The starting design was a 76-residue minibinder that lay with its third and fourth helices against a site made mostly of loops on its target, a ricin B lectin domain-containing protein from Mycobacterium.

Target sequence: MSGSPLMTRVCRALAAVSTMLGVAAFSAGTAHADGPIQLKSRMGDFCLDAPSGSWFTPIVINPCNGTDFQRWNLTPDGQLESVAFPGNCLSEPGESWVSHLQGCLNWFTQKWTIQPNGQVTGDLSGCLTVLGGPDPGTWVSTRFCDGNIDQGWDSVP

Starting design: SRRELAIAILEALIELQPDDLLREALEAVRNGGSKDEYEALYRRLRERVSQSGDPREMAIYRAAEFAIVQAAQAAQ

This is the structural model for those sequences.
Amino acid sequence: MSGSPLMTRVCRALAAVSTMLGVAAFSAGTAHADGPIQLKSRMGDFCLDAPSGSWFTPIVINPCNGTDFQRWNLTPDGQLESVAFPGNCLSEPGESWVSHLQGCLNWFTQKWTIQPNGQVTGDLSGCLTVLGGPDPGTWVSTRFCDGNIDQGWDSVP
Amino acid sequence: SRRELAIAILEALIELQPDDLLREALEAVRNGGSKDEYEALYRRLRERVSQSGDPREMAIYRAAEFAIVQAAQAAQ
């Protein structure tokens, strides 16, 4: 006759542990990148570069140098936050202007997806694009996604 | 302050080009709008820039975009 109160308590404890494990497993399933990344242009050894934290300073490419000016935190919400200028995120200004930094507001112009094909796409359906040949200081903006190499990027540490 | 800067910019822009959207933006900043209200105004300003063929008009709306960002950062 094995109807002891201890057996009943053990069964209830196992059920509670099972529930907590399920929640913990779900919470632990995030796919965070290991640290900041550089966005290297497929046109050559040039990386996306934020030369200053000012709204008025164009985002450019420069020779890859591993500095914080070329390092970005991809946030869970899809923002690319500058490591050199915390609280400032890459912003899509539209086709008539260049990319710049803007205070991180989690707005539609600050949401980016790094696509498997190498495109970095904004929420407004533009692709991050090098505006010219791959030279130091070449401006970057968004353009209609056309698959050209000036829209190709590799995420590197 | 960022809010005071936003108001000053919007007042100046309205003098350059009287415009109901700019007046709506100014009223929102003066009344302390939410981040979502500022984002909706920002989207409408962005649309005006993309639809404009006039560089002066585009510059006015881009300056208004900057003002709305200042207000949104102050409200954050």
């Amino acid at each position: 006759m094995s109807g002891s109160p201890l057996m009943t308590r053990v069964c209830r404890a196992l059920a509670a542990v099972s529930t907590m494990l399920g929640v913990a497993a779900f919470s632990a399933g995030t796919a965070h990148a290991d640290g900041p990344i550089q966005l290297k242009s497929r046109m050559g050894d040039f990386c996306l570069d934020a030369p200053s934290g000012s709204w008025f300073t164009p985002i450019v490419i420069n020779p890859c140098n591993g500095t914080d000016f070329q390092r970005w935190n991809l946030t869970p919400d899809g923002q690319l936050e500058s490591v050199a200028f915390p609280g400032n995120c890459l912003s899509e200004p539209g086709e008539s202007w260049v990319s710049h930094l803007q205070g991180c507001l989690n707005w539609f112009t600050q949401k980016w997806t790094i696509q498997p094909n190498g495109q970095v796409t904004g929420d407004l359906s533009g692709c991050l694009t090098v505006l010219g040949g791959p030279d130091p200081g070449t401006w970057v903006s968004t353009r209609f996604c056309d698959g050209n190499i000036d829209q190709g990027w590799d995420s590197v540490p | 302050s960022r809010r005071e800067l936003a108001i000053a910019i919007l007042e100046a822009l309205i003098e350059l080009q009287p415009d109901d959207l700019l007046r709506e933006a100014l009223e929102a900043v003066r009344n302390g709008g939410s981040k979502d209200e500022y984002e909706a105004l920002y989207r409408r300003l962005r649309e005006r820039v993309s639809q404009s063929g006039d560089p002066r008009e585009m510059a006015i709306y881009r300056a208004a975009e900057f003002a709305i960002v200042q207000a949104a950062q102050a409200a954050q």

Along helix 3, the binder's K35, Y38, E39, Y42 and R43 gathered around the target's aromatic pair, W107 and F108, while R46 reached the target loop at E92 and P93. Helix 4 ran from the target's W97, W55 and F56 across to its L105.

Every structure and binding effect here was computed, and none was measured. Each variant was built on the best design so far, the template, and compared with it.

## Variant 1: R46N and E65V

With R46N and E65V, the design ranked far worse. R46 had hydrogen-bonded to the target's E92 backbone and rested on its P93, whereas E65 had only grazed target W55. The shorter asparagine may have lacked the reach, but the variant could not be placed reliably, so the cause stayed open.

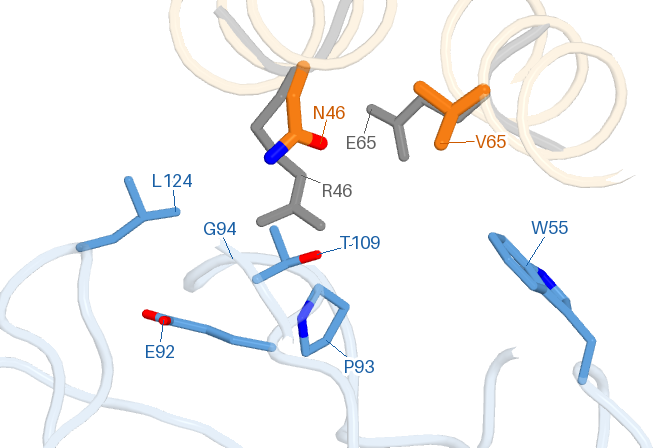
R46N and E65V laid onto the template's pose near target W55, E92 and P93, with old side chains gray, new ones orange and target residues blue. Dashes in these pictures mark polar contacts in a single prediction; the text goes by what most predictions agree on, which may be fewer bonds.

## Variant 2: R46P and I68V

Pairing R46P with I68V ranked worse. Proline gave up arginine's hold on target E92 and P93 and, lacking a backbone NH, may also have strained helix 3. Binder position 68 skimmed target W107 with either side chain, making proline the likelier cause.

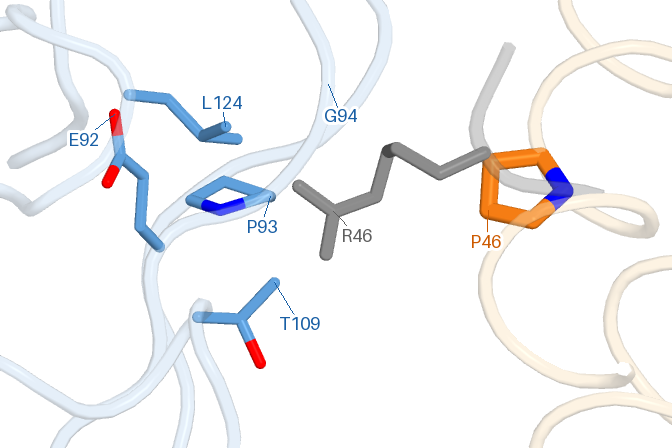
R46P beside target E92, P93 and G94.

## Variant 3: Q73L

The single mutation Q73L ranked better, and this variant became the template. Glutamine had leaned from helix 4 onto target G103. Leucine kept that contact and added target L105, suggesting that this nonpolar patch preferred a hydrocarbon side chain to an amide.

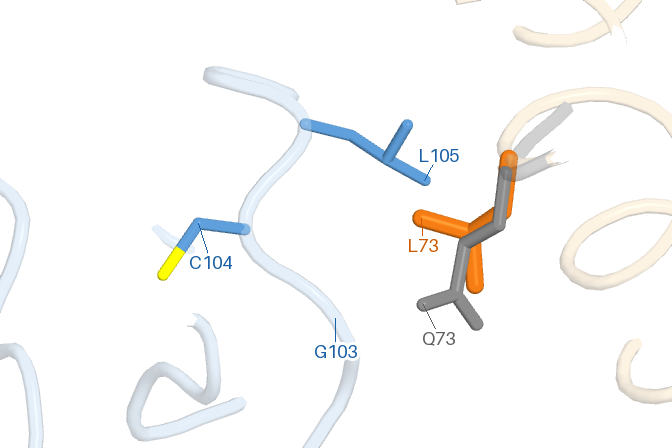
Q73L facing target G103, C104 and L105.

## Variant 4: Y42N

Y42N ranked worse. The binder's tyrosine had spanned target W107, F108 and T109, of which asparagine reached only W107. A small polar side chain apparently could not replace a broad ring on this aromatic surface. The binder's R62 also lost its hold on target S96.

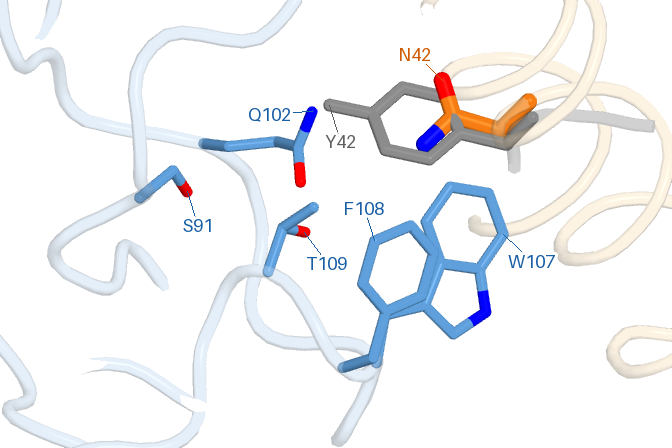
Y42N near target Q102, W107, F108 and T109.

## Variant 5: R43F and M58S

Together, R43F and M58S ranked far worse. Phenylalanine retained arginine's contact with target F108 and added L124, while serine lost methionine's light touch on target S96. But the binder shifted, separating its Y42 from target F108 and ending the hydrogen bonding between its R62 and target S96. Those losses may have outweighed the new packing.

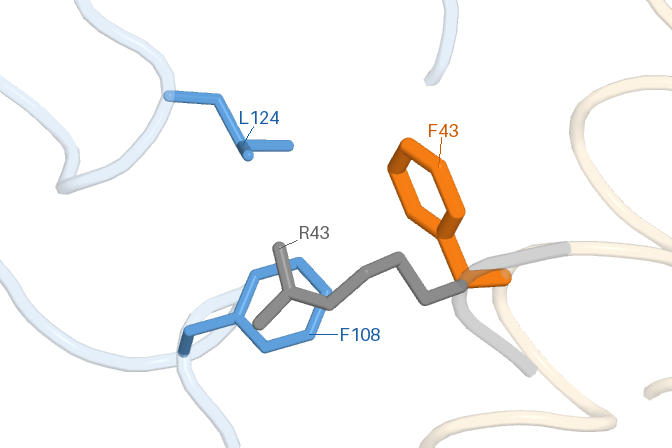
R43F alongside target F108 and L124.

## Variant 6: Y38V and A72G

The variant carrying Y38V and A72G ranked far worse, and its position on the target was uncertain. Both original residues had touched target W107, with A72 also meeting target L105. Each mutation removed nonpolar surface and brought in a poorer helix former, so either could have been responsible.

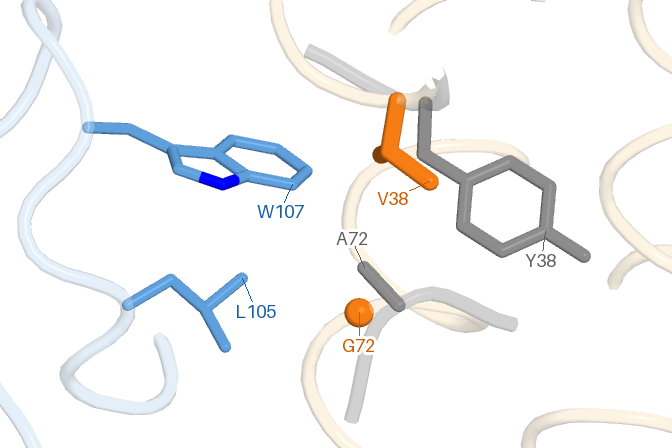
Y38V and A72G around target L105 and W107.

## Variant 7: E39S and R43K

Combining E39S with R43K ranked far worse. Lysine lay against target F108, as arginine had. Serine stayed on target W107 but lost glutamate's packing against F108 and its hydrogen bond to that residue's backbone. This pointed to the shortening at binder position 39, though it was not tested alone.

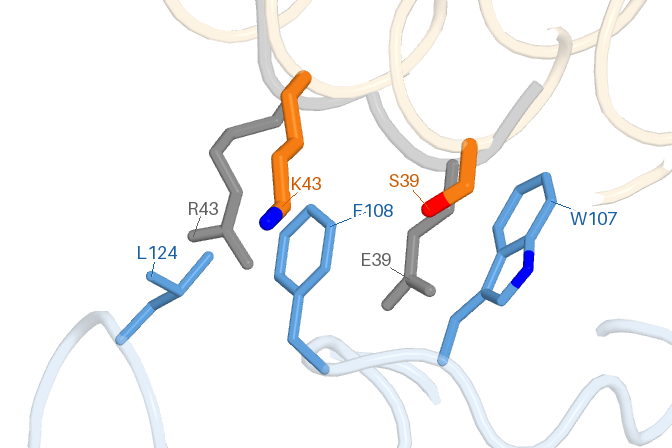
E39S and R43K next to target W107 and F108.

## Variant 8: R46N and R62T

R46N, now accompanied by R62T, ranked worse. Asparagine left target E92 and P93 and merely brushed L124. Threonine gave up hydrogen bonding to target S96 and packing against S96 and W97, leaving a faint touch on W55. Both replacements seemed too short to reach the loops as the arginines had.

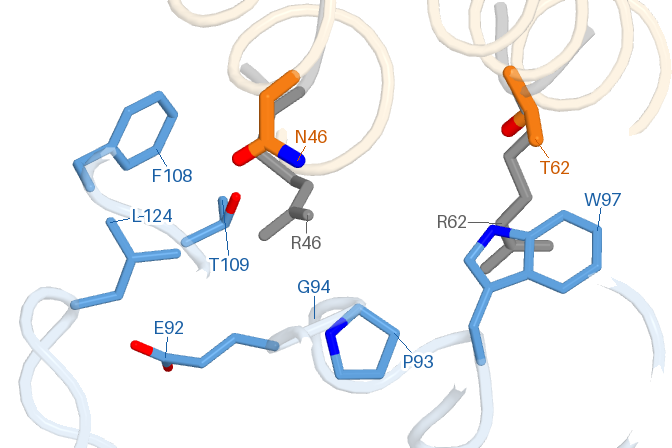
R46N and R62T with target E92, P93, W97 and L124.

## Variant 9: R46H and S50G

R46H with S50G ranked better, and both mutations entered the template. Histidine surrendered the hydrogen bond to target E92 but kept P93 and added F108 and T109, suggesting that a flat ring fitted between these loops. G50 came just within reach of target E95, where serine had made no lasting contact. The binder's R62 lost target S96 along the way, and neither mutation's share was isolated.

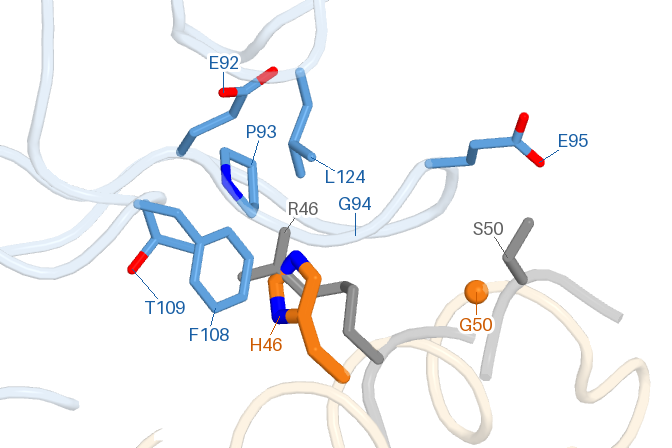
R46H and S50G near target P93, E95, F108 and T109.

## Variant 10: H46Y and A72I

Introducing H46Y and A72I left the design ranking far worse, with no dependable placement to inspect. H46 had nestled among target P93, F108 and T109, and A72 against target L105 and W107. Both replacements were larger, so crowding at either site was plausible.

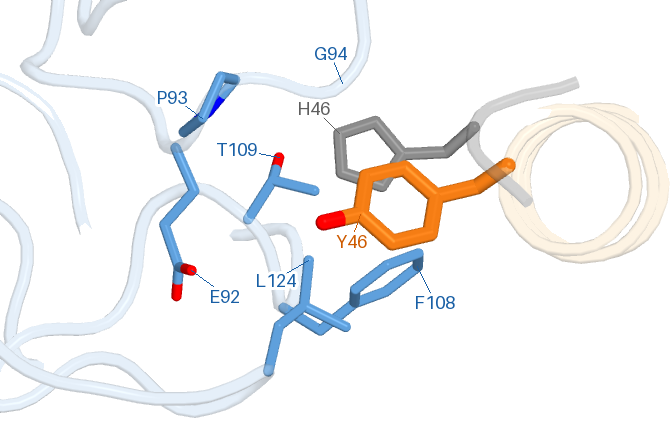
H46Y beside target P93, F108 and T109.

## Variant 11: H46E

On its own, H46E ranked far worse. Histidine's packing against target P93, F108 and T109 gave way to glancing contact with P93 and G94, and the binder's Y42 lost its hydrogen bond to target Q102. A carboxylate probably suited this partly nonpolar spot poorly, especially near the target's acidic E92.

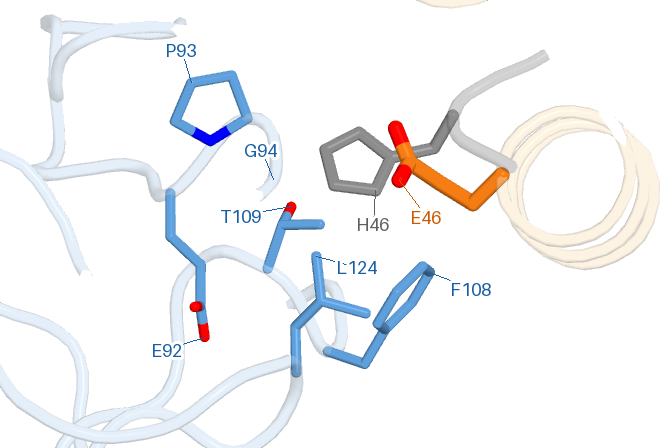
H46E near target E92, P93 and G94.

## Variant 12: H46S and L73V

H46S plus L73V ranked far worse. Valine preserved leucine's contacts with target G103 and L105, although the binder's V69 slipped off L105. Serine lost all of histidine's packing and only skimmed target G94, so the missing ring looked like the larger cost.

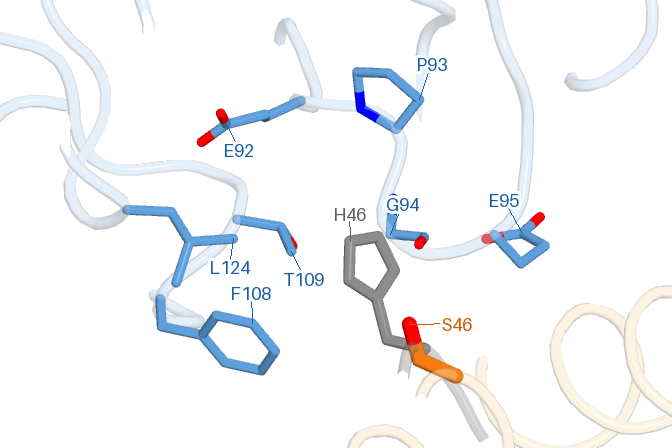
H46S with target P93, G94, F108 and T109.

## Variant 13: K35V and H46Y

With K35V and H46Y, the design ranked better and became the template. Valine traded lysine's packing and backbone hydrogen bond at target L105 for contact with W107. Tyrosine kept histidine's partners, extended to target L124 and hydrogen-bonded to the backbone of target E92 and G94.

Its ring and hydroxyl seemed to unite histidine's packing with arginine's polar reach, although K35V may have contributed. Since tyrosine could fit here, A72I became the likelier problem in variant 10.

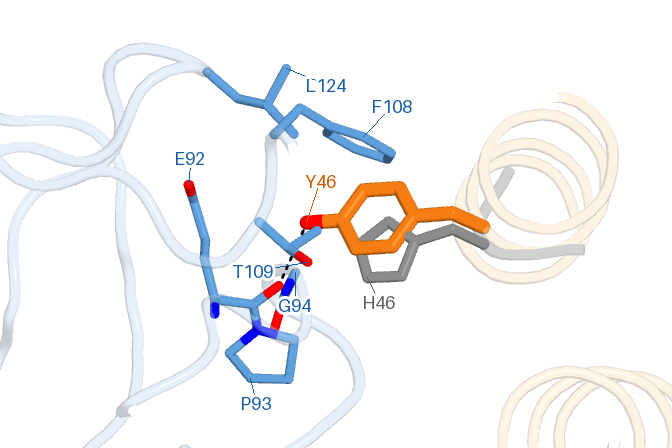
H46Y among target E92, P93, G94, F108, T109 and L124.

## Variant 14: F66V and V69M

The helix 4 mutations F66V and V69M ranked worse. V66 held target W55 but lost F56, and M69 kept target Q102 while losing W55 and L105. Thinner coverage of these hydrophobic residues probably explained the drop, and both mutations shared in that thinning.

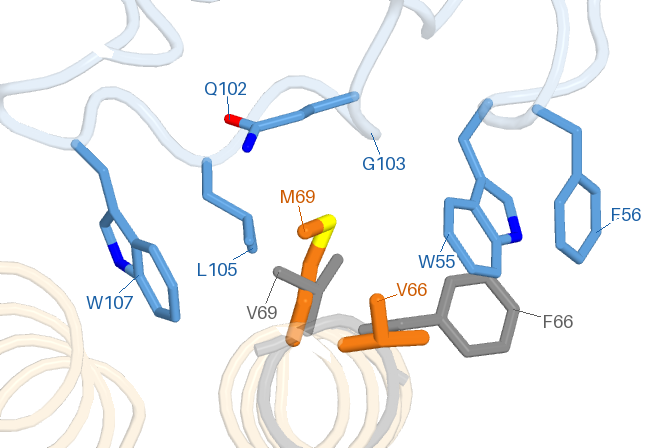
F66V and V69M opposite target W55, F56, Q102 and L105.

## Variant 15: L73Y

L73Y alone ranked far worse. Tyrosine still met target G103 but lost L105, the contact leucine had gained over glutamine. This patch appeared to suit a compact aliphatic side chain more than a long ring with a polar tip.

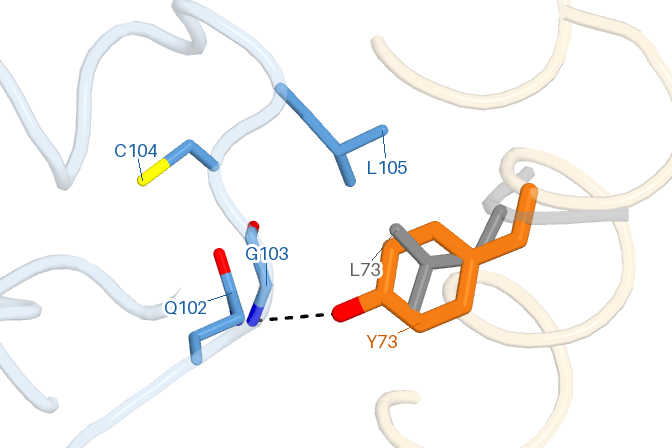
L73Y beside target G103 and L105.

## Variant 16: V69Y and L73H

V69Y combined with L73H ranked far worse. Tyrosine kept valine's partners, added target G103 and W107, and hydrogen-bonded to target Q110 and the G103 backbone. Yet binder positions 72 and 73 both lost target L105, and the binder's Y42 lost target T109. The bulky tyrosine may have displaced its neighbors, or histidine may have been a poor substitute for leucine.

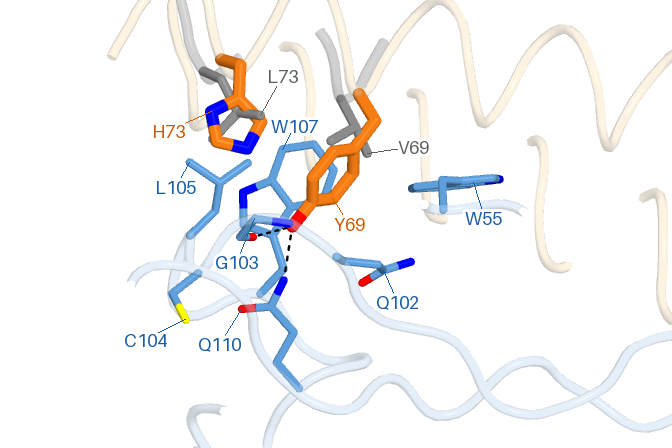
V69Y and L73H near target G103, L105, W107 and Q110.

## Variant 17: R62F and I68W

With R62F and I68W, the variant ranked far worse. Phenylalanine kept target W97 and added W55 and F56, but could not make arginine's hydrogen bond to the S96 backbone. W68, like isoleucine, scarcely met target W107. Elsewhere, the binder's E65 gained hydrogen bonds to target H100 and Q102, while its F66 and L73 lost target F56 and G103, respectively. These mixed changes did not explain so large a drop.

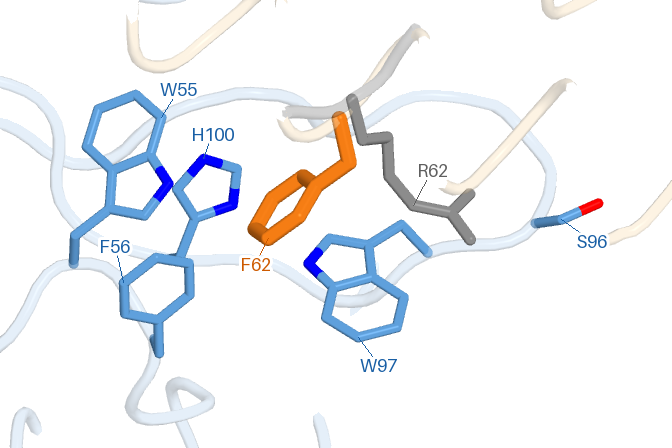
R62F among target W55, F56, S96 and W97.

## What the predictions favored

The best design was variant 13, which carried K35V, R46Y, S50G and Q73L. It ranked far better than the start, and its interface was predicted with confidence.

Final design: SRRELAIAILEALIELQPDDLLREALEAVRNGGSVDEYEALYRRLYERVGQSGDPREMAIYRAAEFAIVQAALAAQ

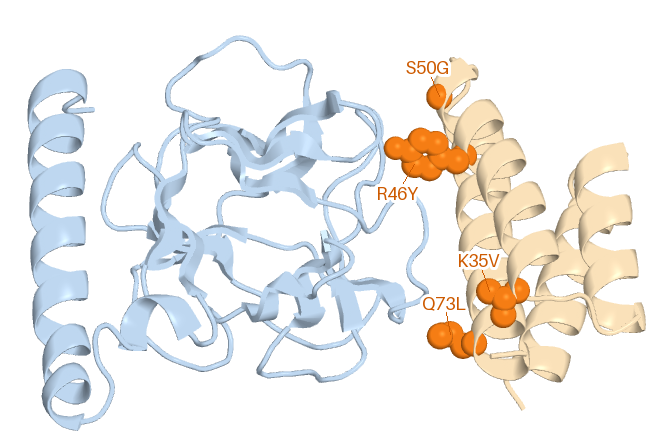
The whole final complex, with the target pale blue, the binder pale orange and the side chains that differ from the start as orange spheres.

On binder helix 3, the predictions favored broad coverage of target W107 and F108, supplied by V35, Y38, E39, Y42 and R43, with a ring at 42 and, probably, enough length at 39 to hydrogen-bond to the target backbone. At binder position 46 they favored a ring with a polar group, with tyrosine in the best design packing between the loops and bonding to their backbone.

On helix 4, they favored keeping the long, polar R62 by target S96 and W97, and the aromatic F66 against target W55 and F56. Around target L105, the preference was for modest aliphatic side chains: the binder's V69, A72 and L73.

The clearest things to avoid in the binder were an acid at 46, a small polar residue at 42 and tyrosine at 73. Paired mutations also argued, less directly, against short side chains or proline at 46, extra bulk at 69 and a change of size at 72. Large aromatics that gained contacts while their neighbors lost established ones accompanied far worse rankings.